Student: The target is cysteine desulfurase from Fructobacillus.

Target sequence: MAFSKTVTVPKDGTYQIDPQIKKFTLLDLGFMTNNAGAYVLQRPLQPDLPIDQSIKLKIVFKADLSAFKLDVVSAAGIGPVDIFDRADKADVVELYHYYLQELEERQVIKKQS

Starting minibinder: SRPLREMRATLLTMLKAAVAEEEASRRARDDRAADRFSFLVDQLDYLINEVEAEMRRVAARGGDN

The predicted pose of the binder on its target:
Amino acid sequence: MAFSKTVTVPKDGTYQIDPQIKKFTLLDLGFMTNNAGAYVLQRPLQPDLPIDQSIKLKIVFKADLSAFKLDVVSAAGIGPVDIFDRADKADVVELYHYYLQELEERQVIKKQS
Amino acid sequence: SRPLREMRATLLTMLKAAVAEEEASRRARDDRAADRFSFLVDQLDYLINEVEAEMRRVAARGGDN
Repeated sequence: MAFSKTVTVPKDGTYQIDPQIKKFTLLDLGFMTNNAGAYVLQRPLQPDLPIDQSIKLKIVFKADLSAFKLDVVSAAGIGPVDIFDRADKADVVELYHYYLQELEERQVIKKQS
Repeated sequence: SRPLREMRATLLTMLKAAVAEEEASRRARDDRAADRFSFLVDQLDYLINEVEAEMRRVAARGGDN
């Protein structure tokens, strides 16, 4: 997944950075900076598994907030993982959407119509 | 330990270079190259985190302490 202003998630939709995005909001939501200075959030999608064995929603914003990545990754942080074709997809997709809805409500991302 | 610290320093140097190459590729509108460097940045970040975790494990066992 490359950094972009918009991210299209196959079988879901297209998301863009909310113009009102703020660094303080990212930190309040639990984003942490990585070694490149980017803001990273990872959230497990399989809560019945140990966190180091769960696939994760991974969202990364460049330090200047000019672009982001959004995908589902393996427990090792390597993507992409397709959640819409899994036996447990109802629970995984529900949690995935729950996390994204929180980000939309906090004006971090917007889903394009 | 000294080998782990040296490995971490090398990986950080490579990460900084990869970030610069990604940015340069974007400015040149070479998005394919930029995407490759973006992937490399992610892998280097992962490796740095693994090295740091190993350094903490060694320190907890009294290795470099």

Every structure and binding effect discussed here is predicted by computation, not measured.

What does the binder substitution N49M do?

Tutor: N49, on the binder's second helix, hydrogen-bonds to target N35. With methionine there, the variant ranks far worse than the start, which remains the incumbent, our best design so far. No reliable bound arrangement emerges. Methionine lacks asparagine's amide, so the loss of that hydrogen bond is a likely cause.

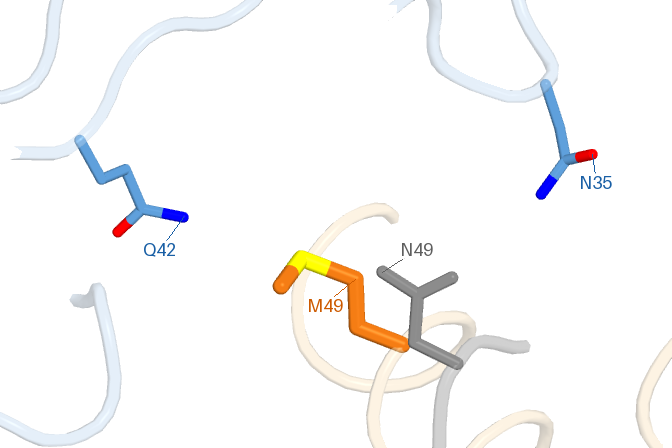
Binder substitution N49M beside target N35 and Q42, with the old side chain gray, the new one orange and target residues blue. The close-ups each come from a single predicted structure, whose polar contacts are dashed; only those that persist from model to model count as bonds in the text.

Student: What about L15T with V19Y, on the first helix?

Tutor: L15 rests against target N35 and A36, while V19 only grazes A36. The modelled interaction gets weaker, so the incumbent stays. The variant's placement is uncertain. Threonine may cover less surface than leucine, or tyrosine may crowd the site, but their effects cannot be separated.

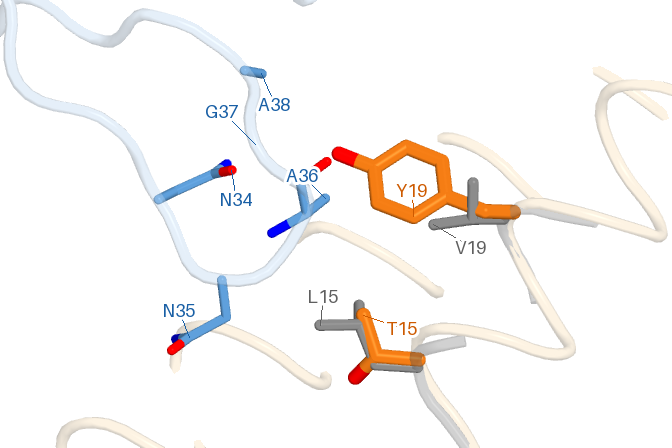
L15T and V19Y, overlaid on the incumbent's pose, near target N34, N35 and A36.

Student: How does E22V with D45L fare?

Tutor: E22, on the first helix, brushes target F3. D45, on the second, lies against target N34 and hydrogen-bonds to both the backbone and side chain of N35. This is a much poorer predicted binder, with no dependable pose, and it is dropped. Leucine cannot supply aspartate's hydrogen bonds, which makes D45L the likelier culprit, though E22V may contribute.

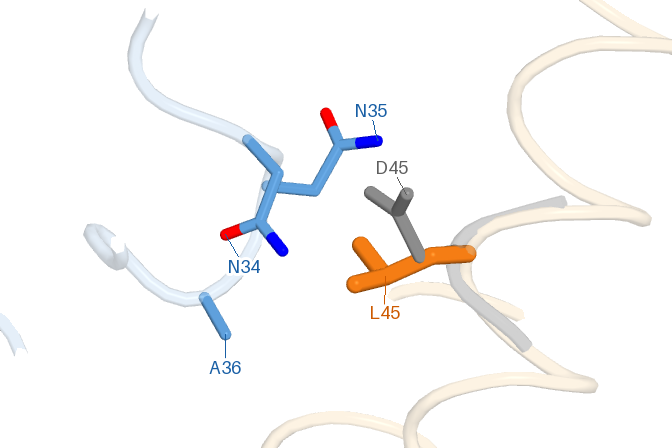
D45L, superimposed on the incumbent's pose, with target N34, N35 and A36.

Student: And L12K together with Q43V?

Tutor: L12, on the first helix, has only glancing contact with target N35, as does Q43, on the second, with target I78. The variant ranks better and becomes the incumbent, carrying both substitutions forward. The new side chains touch those same partners just as lightly, but binder Y46 now settles against target A76. A small shift in packing may explain the gain, though neither substitution can be credited alone.

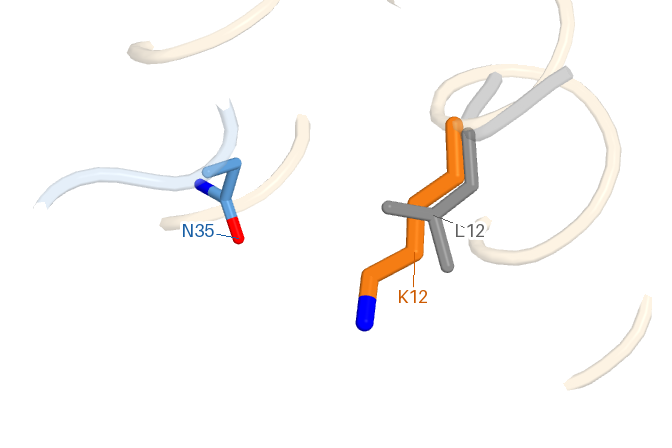
L12K next to target N35.

Student: What happens with D45Y and I48R?

Tutor: D45 contacts target N34 and hydrogen-bonds to N35, and I48, a helical turn along, leans on that same N35. The pair is predicted to destabilize the complex severely, and the incumbent holds. The binder cannot be placed with confidence. Bulky replacements could disrupt both the hydrogen bonds and the close fit around the target asparagine.

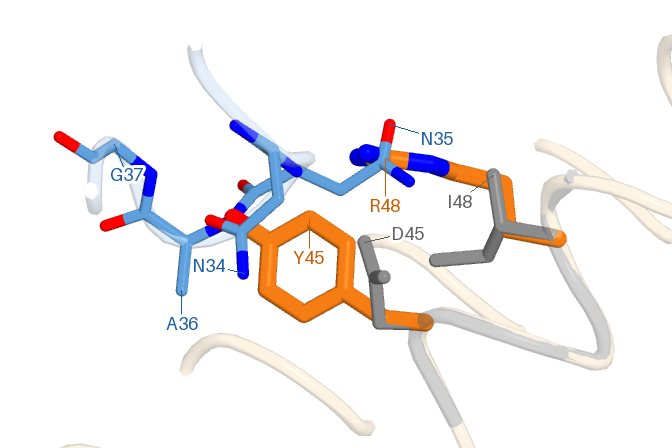
D45Y and I48R, laid over the incumbent's pose, near target N34, N35 and A36.

Student: How about N49S?

Tutor: This swaps the amide that bonds to target N35 for a hydroxyl. The variant is expected to be a weaker binder and is set aside. Its contacts are uncertain. Serine can form hydrogen bonds, but it is shorter than asparagine and may not reach its partner.

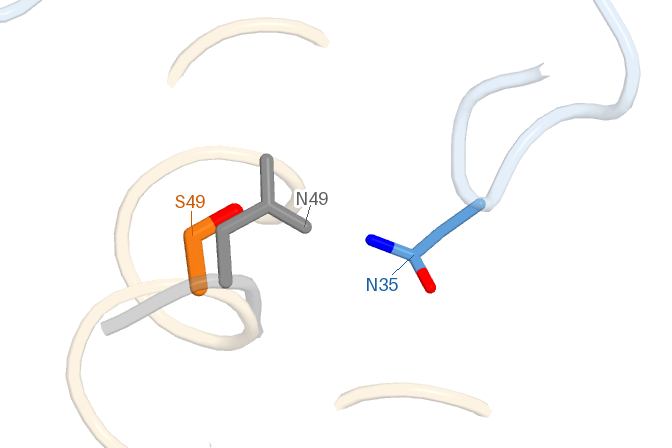
N49S beside target N35.

Student: What does D45N do?

Tutor: It keeps roughly the shape of the aspartate facing target N34 and N35 while removing its charge. The modelled interaction gets far weaker, so aspartate stays. No convincing pose is found. Asparagine turns a hydrogen-bond-accepting oxygen into a donating NH2 group, which suggests that this site needs the carboxylate's chemistry as well as its shape.

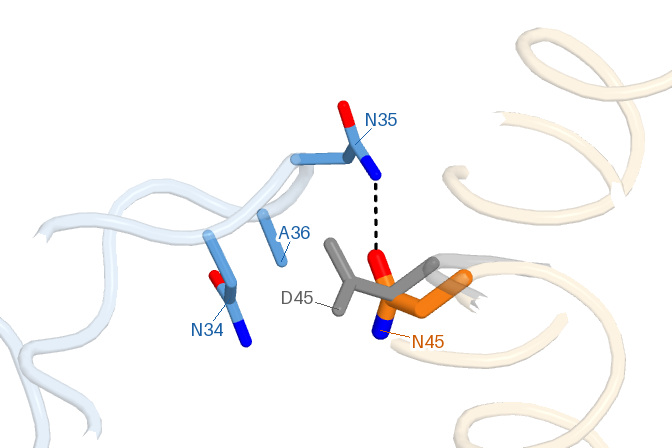
D45N with target N34, N35 and A36.

Student: And V43I?

Tutor: Binder V43 just skims target I78. With isoleucine the ranking is about the same, and the incumbent keeps valine. I43 has no persistent target contact, and binder D35 loses its contact with target A2. Neither contact appears to count for much here.

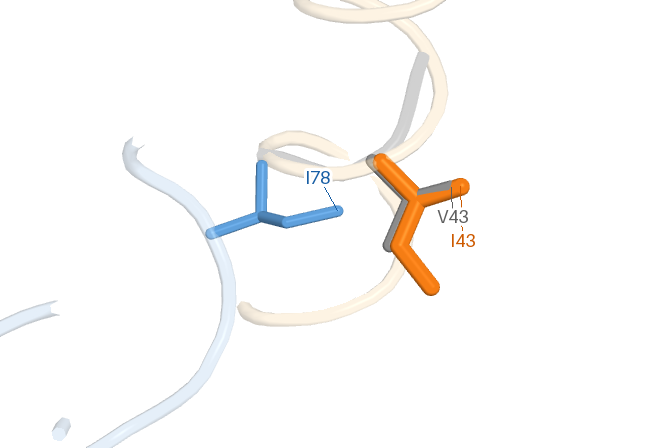
V43I near target I78.

Student: What about S38T, on the second helix?

Tutor: In the incumbent, S38 hydrogen-bonds to target K69 and the backbone of target M1. The modelled interaction is essentially unchanged, so serine is retained. Threonine gives up those bonds and sits against target F3 instead. Packing from its extra methyl group may offset the lost polar contacts.

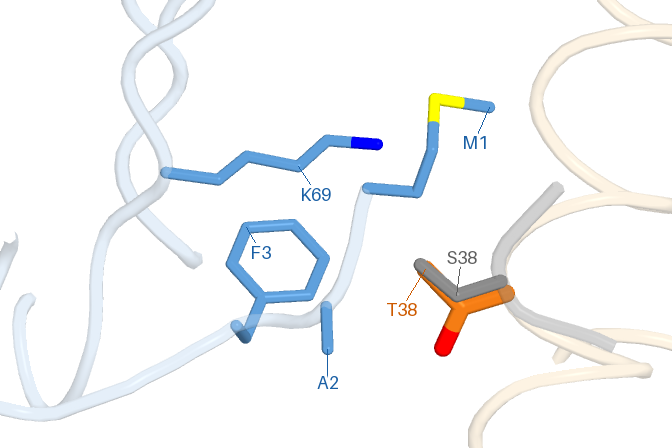
S38T among target M1, A2, F3 and K69.

Student: How does V43F compare?

Tutor: An aromatic ring replaces the valine at the edge of target I78. The variant ranks about level with the incumbent and is not adopted. F43 makes fuller contact with I78, and binder S38 gains a contact with target A2 while binder D35 loses its own. Valine, isoleucine and phenylalanine all fare alike, so this position seems tolerant of hydrophobic side chains of different sizes.

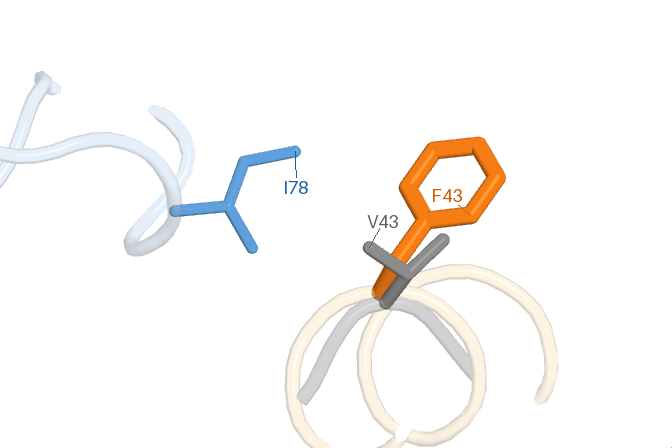
V43F beside target I78.

Student: What happens with D45H?

Tutor: Histidine replaces the carboxylate that lies by target N34 and bonds to N35. The variant ranks far worse, leaving the incumbent in place, and its binding geometry is unresolved. Histidine is larger and mostly neutral. As with asparagine, being polar is apparently not enough to stand in for aspartate.

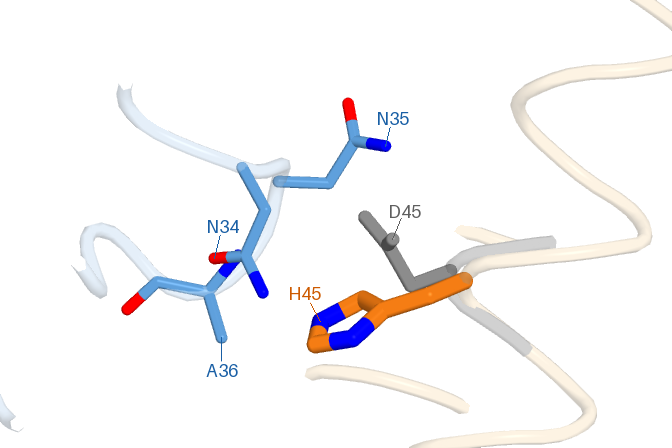
D45H, overlaid on the incumbent's pose, with target N34, N35 and A36.

Student: And K12R?

Tutor: Binder K12 makes only slight contact with target N35. Predicted binding hardly changes, and lysine stays. Arginine finds no lasting partner on the target. Elsewhere, binder D42 gains a salt bridge to target K58, and binder D35 loses touch with target A2. Those shifts may cancel or simply be minor.

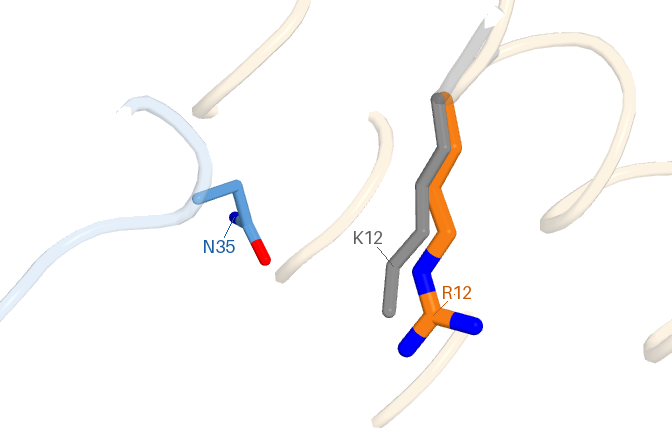
K12R near target N35.

Student: What does D35E do in the binder?

Tutor: D35, on the second helix, rests against target A2. The variant is expected to be a much stronger binder and becomes the incumbent. E35 lies against target M1, and the first helix gains contacts: binder E22 hydrogen-bonds to the backbone of target F3, binder E23 forms a salt bridge with target K62, and binder R26 meets F3. Since the charge is unchanged, glutamate's extra reach probably matters, perhaps letting the target's N-terminal segment settle against both helices.

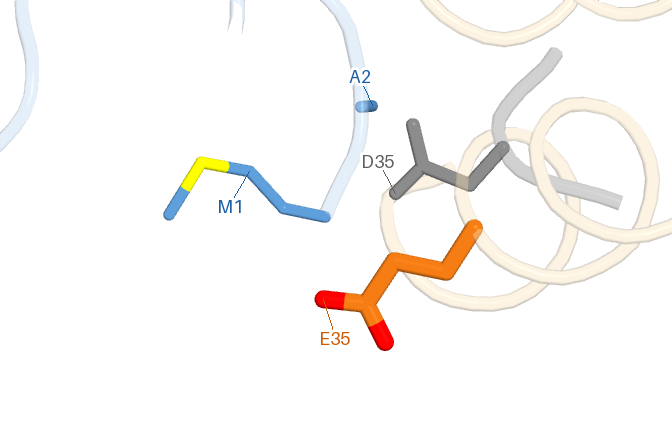
Binder D35E beside target M1 and A2.

Student: How about R26E?

Tutor: R26, on the first helix, touches target F3 but also sits near target K62, another positive charge. The substitution is predicted to stabilize the complex, and it joins the incumbent. E26 forms a salt bridge with K62, while binder E23 loses its bridge to that lysine and binder E22 loses its hydrogen bond to F3. Turning repulsion into attraction plausibly outweighs those losses.

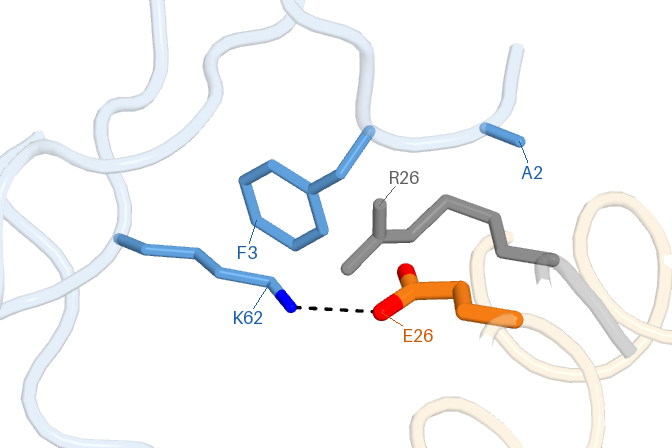
R26E with target A2, F3 and K62.

Student: What about N49R?

Tutor: Binder N49 still hydrogen-bonds to target N35. Arginine makes this a far poorer predicted binder, so asparagine is kept. R49 scarcely reaches N35, and binder L15 loses contact with target A36. Arginine can donate hydrogen bonds but is probably too long for this one. Taken with methionine and serine, it suggests that the site needs a polar group at just the distance asparagine provides.

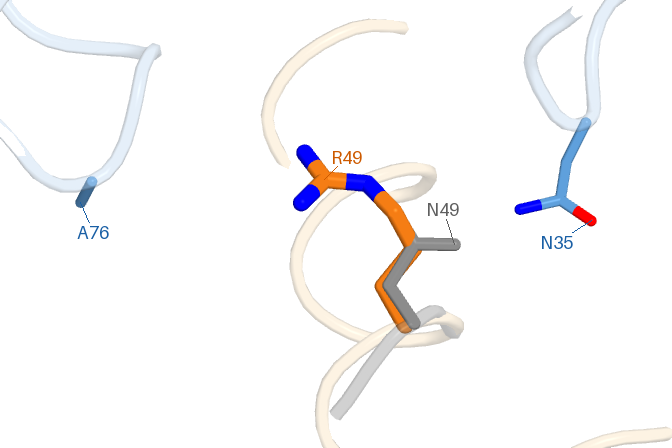
N49R near target N35 and A76.

Student: And A60R?

Tutor: A60, toward the end of the binder's second helix, has no regular contact with the target. The variant ranks about the same, and the incumbent is unchanged. Arginine finds no partner either, presumably because the position is too far from the interface.

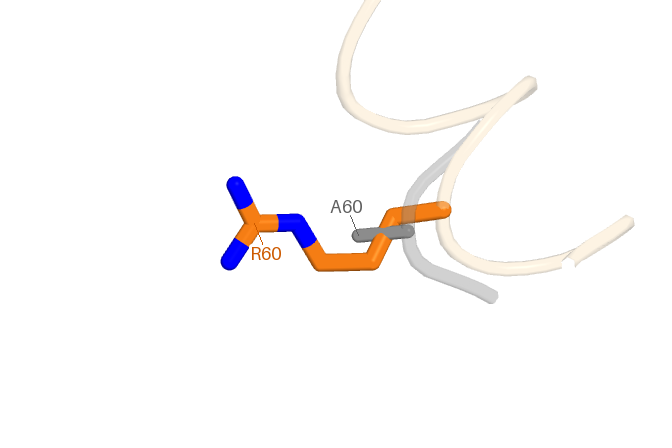
A60R, with no target residue close enough to be drawn.

Student: How does D42E fare?

Tutor: D42, on the second helix, forms salt bridges with target K58 and K69. The modelled interaction holds about steady, and aspartate remains. Glutamate bridges the same lysines, whose flexible side chains can probably accommodate its extra length.

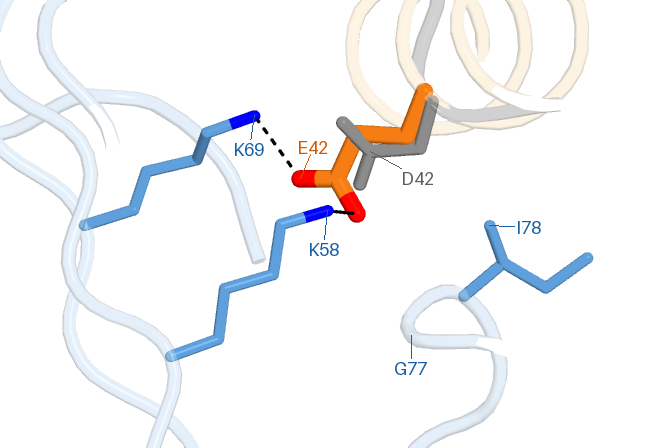
Binder D42E with target K58, K69, G77 and I78.

Student: What happens with L15Y and E35A together?

Tutor: Binder L15 lies against target N35 and A36, and binder E35 against target M1. The modelled interaction gets much weaker, and neither substitution is kept. Y15 retains leucine's contacts and adds a hydrogen bond to target N34, while A35 has no stable target contact. Binder D42 loses its bridge to target K69, and binder D45 loses both its packing against target N34 and its bond to the N35 backbone. Tyrosine may displace D45, alanine may release the target's N-terminus, or both. The added hydrogen bond evidently does not make up for the disruption.

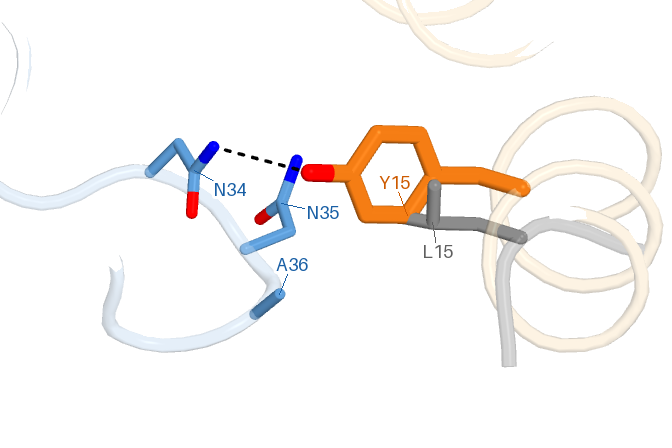
L15Y beside target N34, N35 and A36.

Student: Which design ranks best overall?

Tutor: The one carrying L12K, R26E, D35E and Q43V. It ranks far better than the start, and its interface is predicted with confidence.

Its sequence is: SRPLREMRATLKTMLKAAVAEEEASERARDDRAAERFSFLVDVLDYLINEVEAEMRRVAARGGDN

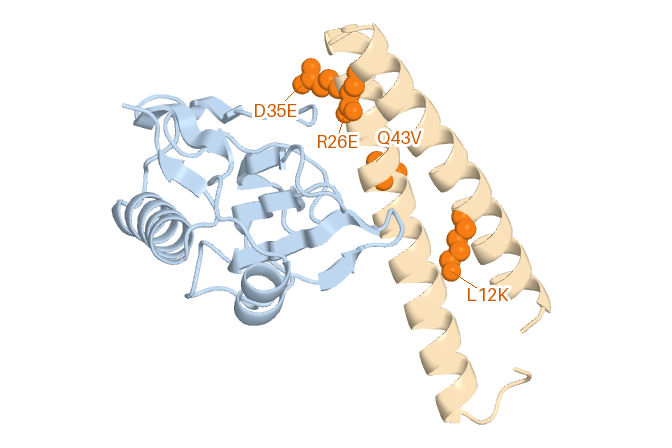
The whole final complex, with the target pale blue, the binder pale orange and side chains that differ from the start shown as orange spheres.

Student: So what does this target want from a binder?

Tutor: The predictions favor a precise polar fit around target N34, N35 and A36. Binder D45 and N49 supply the hydrogen bonds, with the aliphatic L15 and I48 packed alongside. Every replacement tried at 45 or 49 ranks worse, even the near match D45N. The case for keeping L15 and I48 is less direct, because they change only in combination with other positions.

They also favor acidic side chains facing the target's lysines: glutamate at binder position 26 for K62, and either aspartate or glutamate at 42 for K58 and K69. Glutamate is preferred to aspartate at binder position 35, against target M1. Nearby, binder E22 rests on target F3, and position 38 accepts serine or threonine.

The binder's aromatic F39 and Y46 cover target I78, with Y46 also reaching A76, although no variant tests them. There is more latitude at the margins, with valine, isoleucine or phenylalanine at binder position 43, lysine or arginine at 12, and alanine or arginine at 60.

On these predictions, avoid replacing binder D45 or N49 or putting a positive charge beside target K62, and be wary of adding bulk around target N35 or shortening binder E35.